Redesigning a minibinder for a bacterial YbhB/YbcL family protein

The surface covered by the binder was made almost entirely of loops, rich in proline and glycine, with one tryptophan set in a loop and another on a strand. It belonged to a bacterial Raf kinase inhibitor-like protein of the YbhB/YbcL family.

The target sequence: MFTKKALACLLVAGGLSLSAQAMTLSSPSVDNGKSLQNVQIFNGWGCTGQNKSPALTWSDVPAGTKSFAVTMYDPDAPTGSGWWHWMMIDIPASVHSLAQNVGEKESRDLPKGAIQLRNDFGYNGFGGACPPPGAKPHNYQITVYALNVAKLDIPAHASPAYAGYFILQHKIGEARLTAPTNMR

The starting design, a helical minibinder of 72 residues: DPALDQYLINQTEFLIGKLQEVGDKQSRILIGDLEPYLAKLYRGEMTEDDTFFVQGLIAYVKMHLQVVAENQ

Nothing was measured in a laboratory: the structures were predicted, and each effect was judged by how a model rated the interface.

At the start, binder residues L30 and D33 of helix 2 joined F53, L57 and Y60 of helix 3 around the target's W45. Farther along helix 3, A59 and M63 lay against the target's W83. Each trial applied mutations to the best binder so far, called the incumbent, and was compared with it.

Trial 1, L30->M/L57->Y, was predicted to bind far worse than the starting design. Both leucines had rested against the target's W45, and the variant could not be placed reliably. A longer chain and a bulky ring may have crowded the tryptophan, but their effects could not be separated.

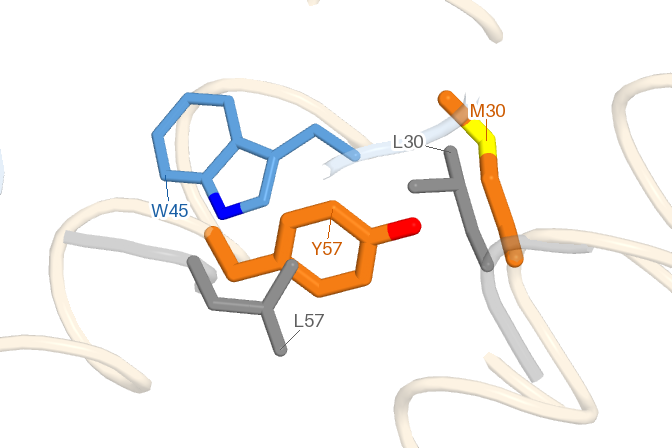
L30->M and L57->Y near target W45, with old side chains in gray, new ones in orange and the target's residues in blue. Here and below, any dashes link polar atoms that lie close in one sampled model; the description keeps to bonds found in a majority of the models.

In trial 2, F52->D/L57->Y was strongly disfavored by the calculation. The binder's F52 had lain against R118 and G122 of the target. Aspartate can pair with arginine, but it lacks the broad face of a ring, and again no dependable binding arrangement emerged. Suspicion fell on the shared L57->Y, although it had not been tried alone.

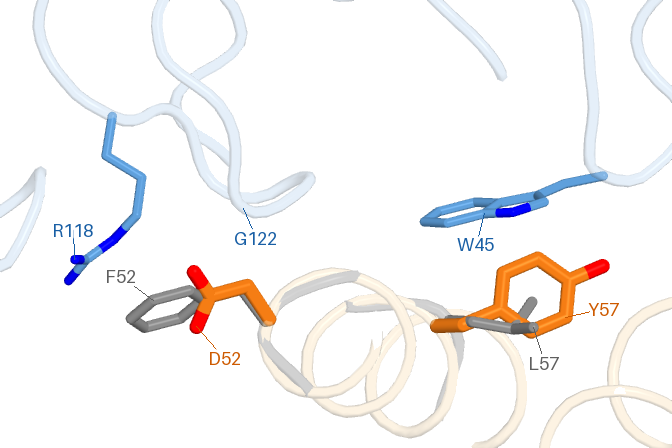
F52->D/L57->Y laid onto the earlier design's pose, with target W45, R118 and G122.

Trial 3 introduced T12->S/K18->Q, which was predicted to bind better and became the incumbent. Both positions lay in helix 1, and neither made a lasting contact with the target before or after mutation. The contacts did not explain the gain.

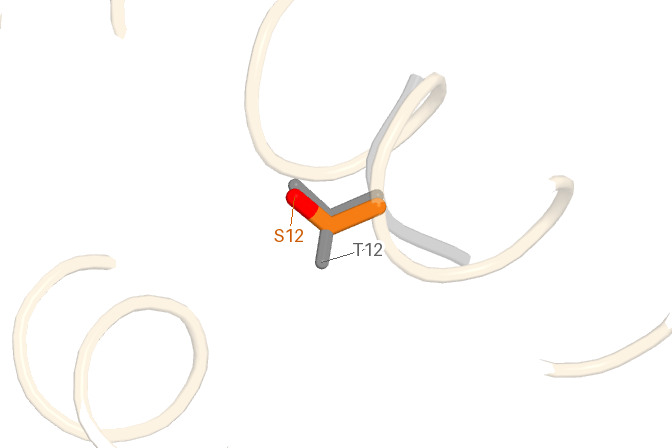
T12->S, with no target residue close enough to be drawn.

With Y60->Q/V67->I, the design in trial 4 was far less likely to bind, by the model. The binder's Y60 had spanned the target's W45, C130 and P132 and hydrogen-bonded to the C130 backbone, whereas glutamine kept only the W45 contact. The binder's V67 had fitted against target G134 and A135, but isoleucine merely grazed P133. The binder shifted, and its Q26 and L30 exchanged contacts with target W45 for ones with G46. The tyrosine had plausibly anchored the binder across these loops, though the larger side chain at 67 may have contributed to the loss.

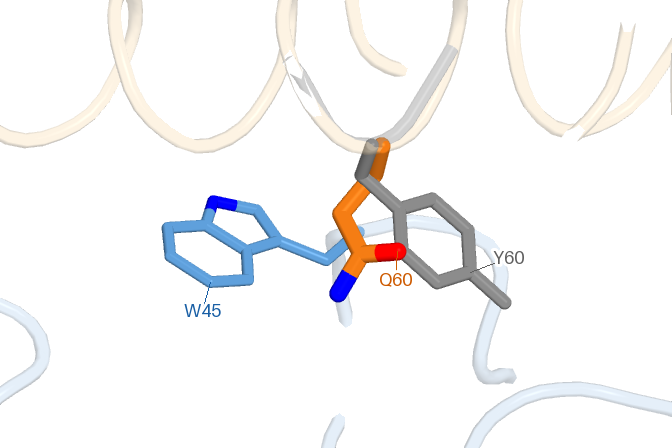
Y60->Q beside target W45, with the old binder laid onto the new pose.

Trial 5, Q26->D/H64->F, was predicted to bind about as well as the incumbent and was not kept. The shorter aspartate still touched the target's P133 but lost the hydrogen bond to the W45 backbone, and the binder's I29 left target G46. In helix 3, phenylalanine settled against target P133, where histidine had only brushed P132. The new packing may have offset the losses, or neither mutation may have mattered much.

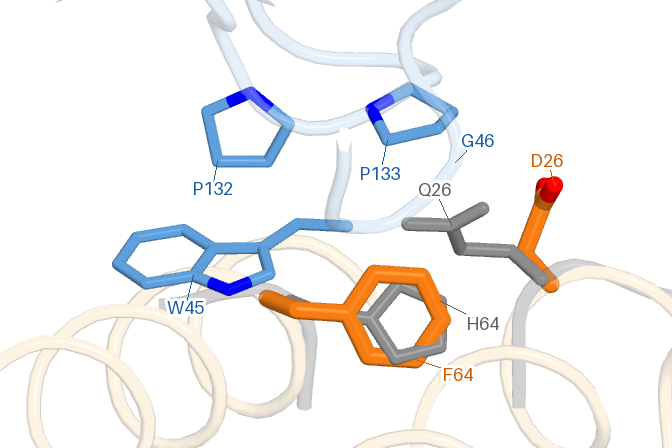
Q26->D/H64->F with target W45, G46, P132 and P133.

In trial 6, D24->T/G56->N made predicted binding much worse. Binder position 24, in a loop, had no persistent target contact in either form. G56, in helix 3, had been just within reach of the target's W45, W83 and D120. Asparagine pressed against D120 and hydrogen-bonded to its backbone. One reading was that glycine, having no side chain, let the helix approach closely, and that the added bond could not repay the loss of that fit.

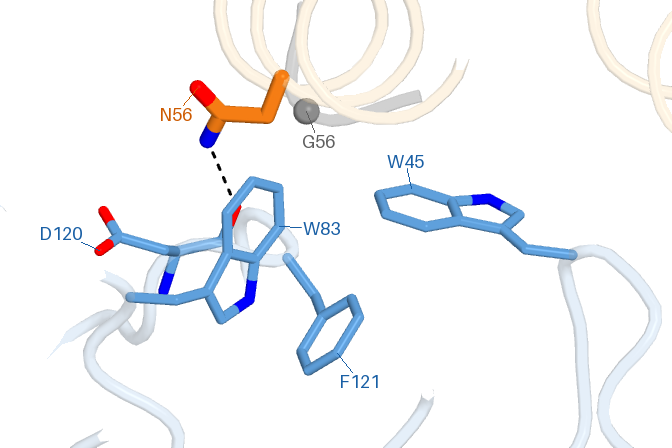
G56->N among target W45, W83, D120 and F121.

Trial 7 tested Q26->D/D49->G, and the calculation disfavored it heavily. Aspartate at 26 again lost the hydrogen bond to the target's W45 backbone, while glycine at 49 gave up a faint contact with target K105. Because Q26->D had been tolerated in trial 5, D49->G was the likelier cause: it removed a negative charge near a lysine and may have loosened helix 3. However, H64->F could have masked a cost of Q26->D in the earlier trial.

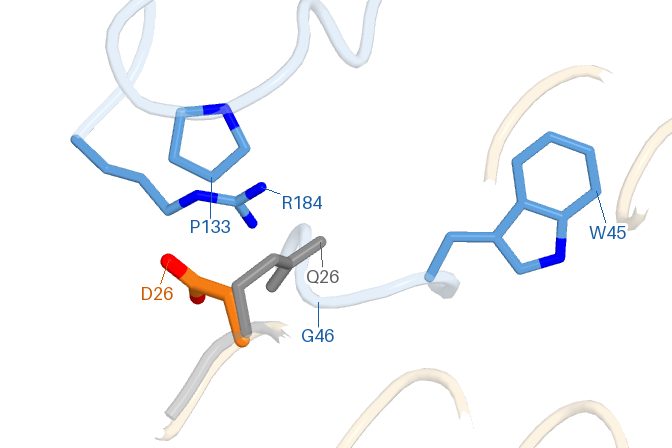
Q26->D with target W45, G46, P133 and R184.

Trial 8, F52->Y/F53->Y, was favored by the calculation and became the incumbent. Each mutation added a hydroxyl to a ring already at the interface. The binder's Y52 stayed against target R118 and G122 and gained a hydrogen bond to H157. Its neighbor Y53 stayed against target W45 and now hydrogen-bonded to it as well. Adding polar bonds without sacrificing packing probably explained the gain, although neither tyrosine could be credited alone.

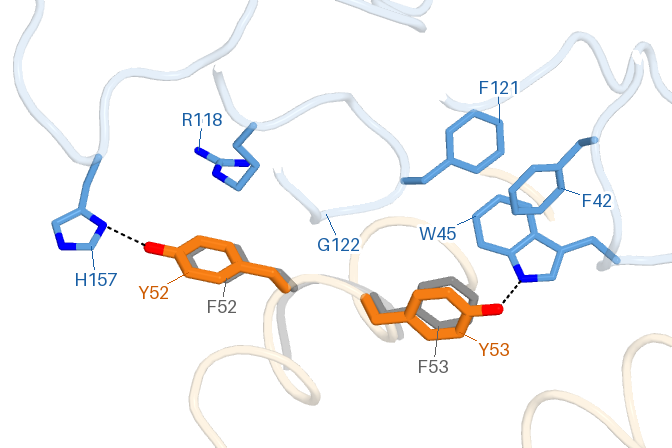
F52->Y/F53->Y with target F42, W45, R118, F121, G122 and H157.

In trial 9, Q26->F/Y52->H left the design about as likely to bind, by the model, and the incumbent stood. Phenylalanine traded the backbone hydrogen bond for broader packing across the target's W45, G46 and P133. Histidine kept a ring against target R118 and G122 but lost the bond to H157. Neither hydrogen bond appeared indispensable, at least with extra packing available.

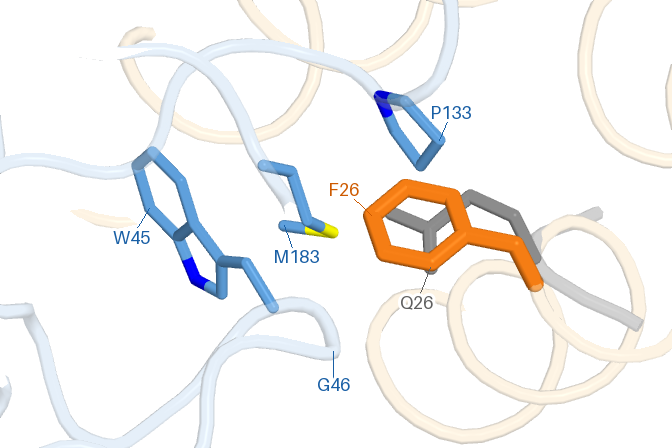
Q26->F with target W45, G46, P133 and M183.

The mutations of trial 10, K25->E/Y53->E, improved predicted binding and were carried forward. Glutamate at 53 gave up the target's W45, formed a salt bridge with its K105 and lay against its G122. Binder position 25, in helix 2, made no sustained contact as either lysine or glutamate. The salt bridge was the most visible explanation, with other binder residues still covering the tryptophan, but the charge reversal at 25 may also have helped from a distance.

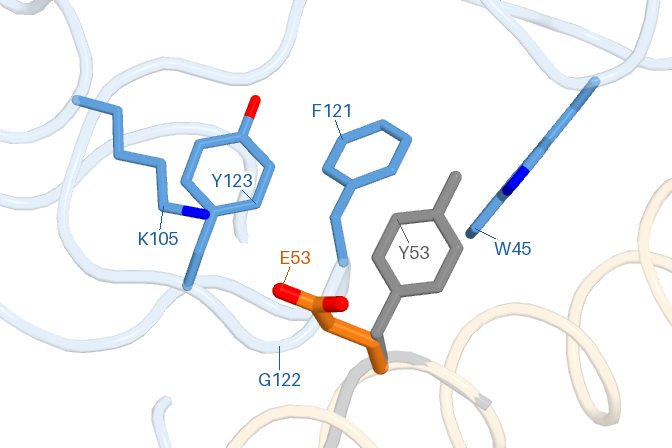
Y53->E with target W45, K105, F121, G122 and Y123.

Trial 11, A59->H/Y60->H, was far less likely to bind, by the model. No trustworthy placement was found, so only the old contacts offered clues. Histidine may have been too large where the binder's A59 had met target W83, and too short to reproduce the hydrogen bond from binder Y60 to the target's C130 backbone. As in trial 4, a large loss accompanied replacement of Y60, again with a second mutation present.

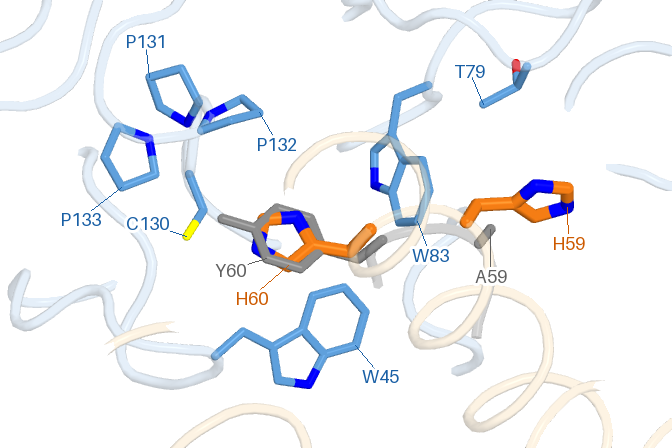
A59->H/Y60->H with target W45, T79, W83, C130, P131, P132 and P133.

In trial 12, I29->V/A59->T was neither clearly favored nor disfavored by the calculation, and it was not retained. The binder's I29 had packed against target G46, whereas the shorter valine only skimmed G46 and W45. Threonine at 59 preserved the contact with target W83. Position 29 therefore seemed forgiving, and position 59 seemed to have room for a modest increase in size.

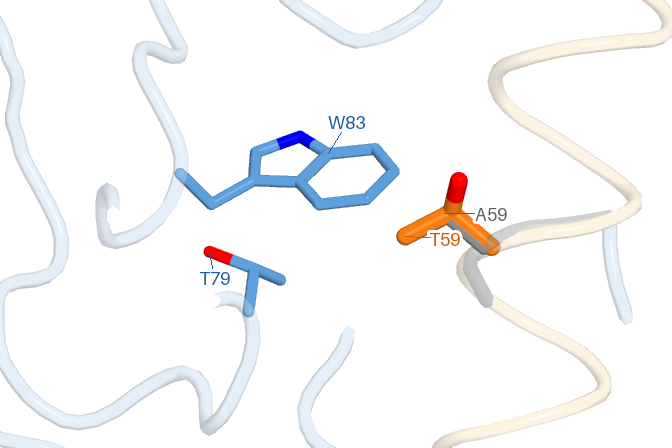
A59->T beside target T79 and W83.

Trial 13 combined E48->R/L57->Y and was predicted to bind worse. Arginine, in helix 3, packed against and hydrogen-bonded to the target's H157, which glutamate had scarcely reached. Tyrosine at 57 remained on target W45, but the binder's D33 lost contact with that ring. L57->Y had now accompanied a loss with three different partners, suggesting that tyrosine fitted poorly into the cluster around the tryptophan.

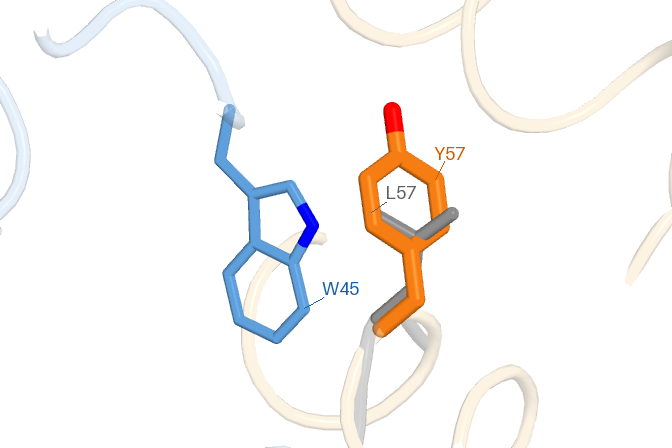
L57->Y beside target W45.

For trial 14, G56->M/L57->M, the prediction was much poorer binding. Methionine at 57 kept the contact with target W45, while methionine at 56 pushed against target W83 and D120. The binder's Y52 gained packing and a hydrogen bond with target D120, but binder E53 lost its contacts with target K105 and G122, and binder A59 left target W83. The side chain at 56 probably acted as a wedge beneath helix 3.

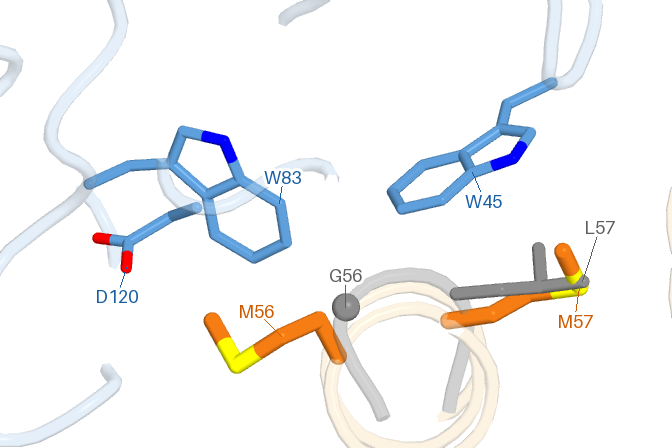
G56->M/L57->M with target W45, W83 and D120.

Trial 15, L30->V/G56->E, was strongly disfavored by the calculation. Valine hardly reached the target's W45, and glutamate lay against its D120 and F121, bringing two negative charges together. The binder's Y52 lost target G122, its E53 lost the salt bridge, and its A59 again left target W83. Repulsion and the shorter valine may both have hurt. However, polar, nonpolar and acidic replacements of G56 had all accompanied large losses, which pointed to lack of space as the common problem.

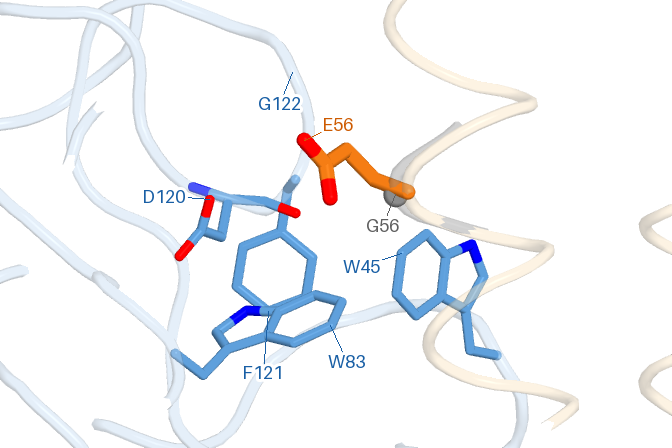
G56->E with target W45, W83, D120, F121 and G122.

The best design overall was the incumbent from trial 10. It differed from the start by T12->S/K18->Q/K25->E/F52->Y/F53->E and was predicted to bind far better, with a confidently modelled interface.

Its sequence: DPALDQYLINQSEFLIGQLQEVGDEQSRILIGDLEPYLAKLYRGEMTEDDTYEVQGLIAYVKMHLQVVAENQ

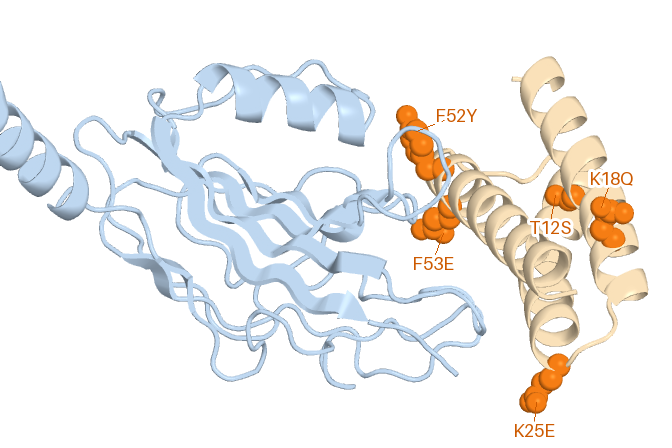
The whole final complex, with the target in pale blue, the binder in pale orange and the side chains that differ from the start as orange spheres.

The predictions favored a binder that enclosed the target's W45 and laid helix 3 close against the surrounding loops. Since mutations came in pairs, preferences at single positions remained inferences. On the binder, these were leucines at 30 and 57, glycine at 56, a small residue such as alanine or threonine at 59, and tyrosine at 60 to span the target's W45, C130 and P132. The binder's M63, Q66, V67 and N71 extended the interface over target W83 and the loops around P78 and G134, although these contacts were largely untested.

Beside this core, the predictions favored polar partners for the target's basic residues and histidine. Binder position 52 suited a ring against target R118, with tyrosine also reaching H157. Acids suited positions 49 and 53, which in the final design formed salt bridges with target R118 and K105, respectively. Binder positions 26 and 29 appeared more adaptable. The changes to avoid, by the model, were a bulkier residue at 56, tyrosine at 57, replacement of Y60 and, less certainly, glycine at 49.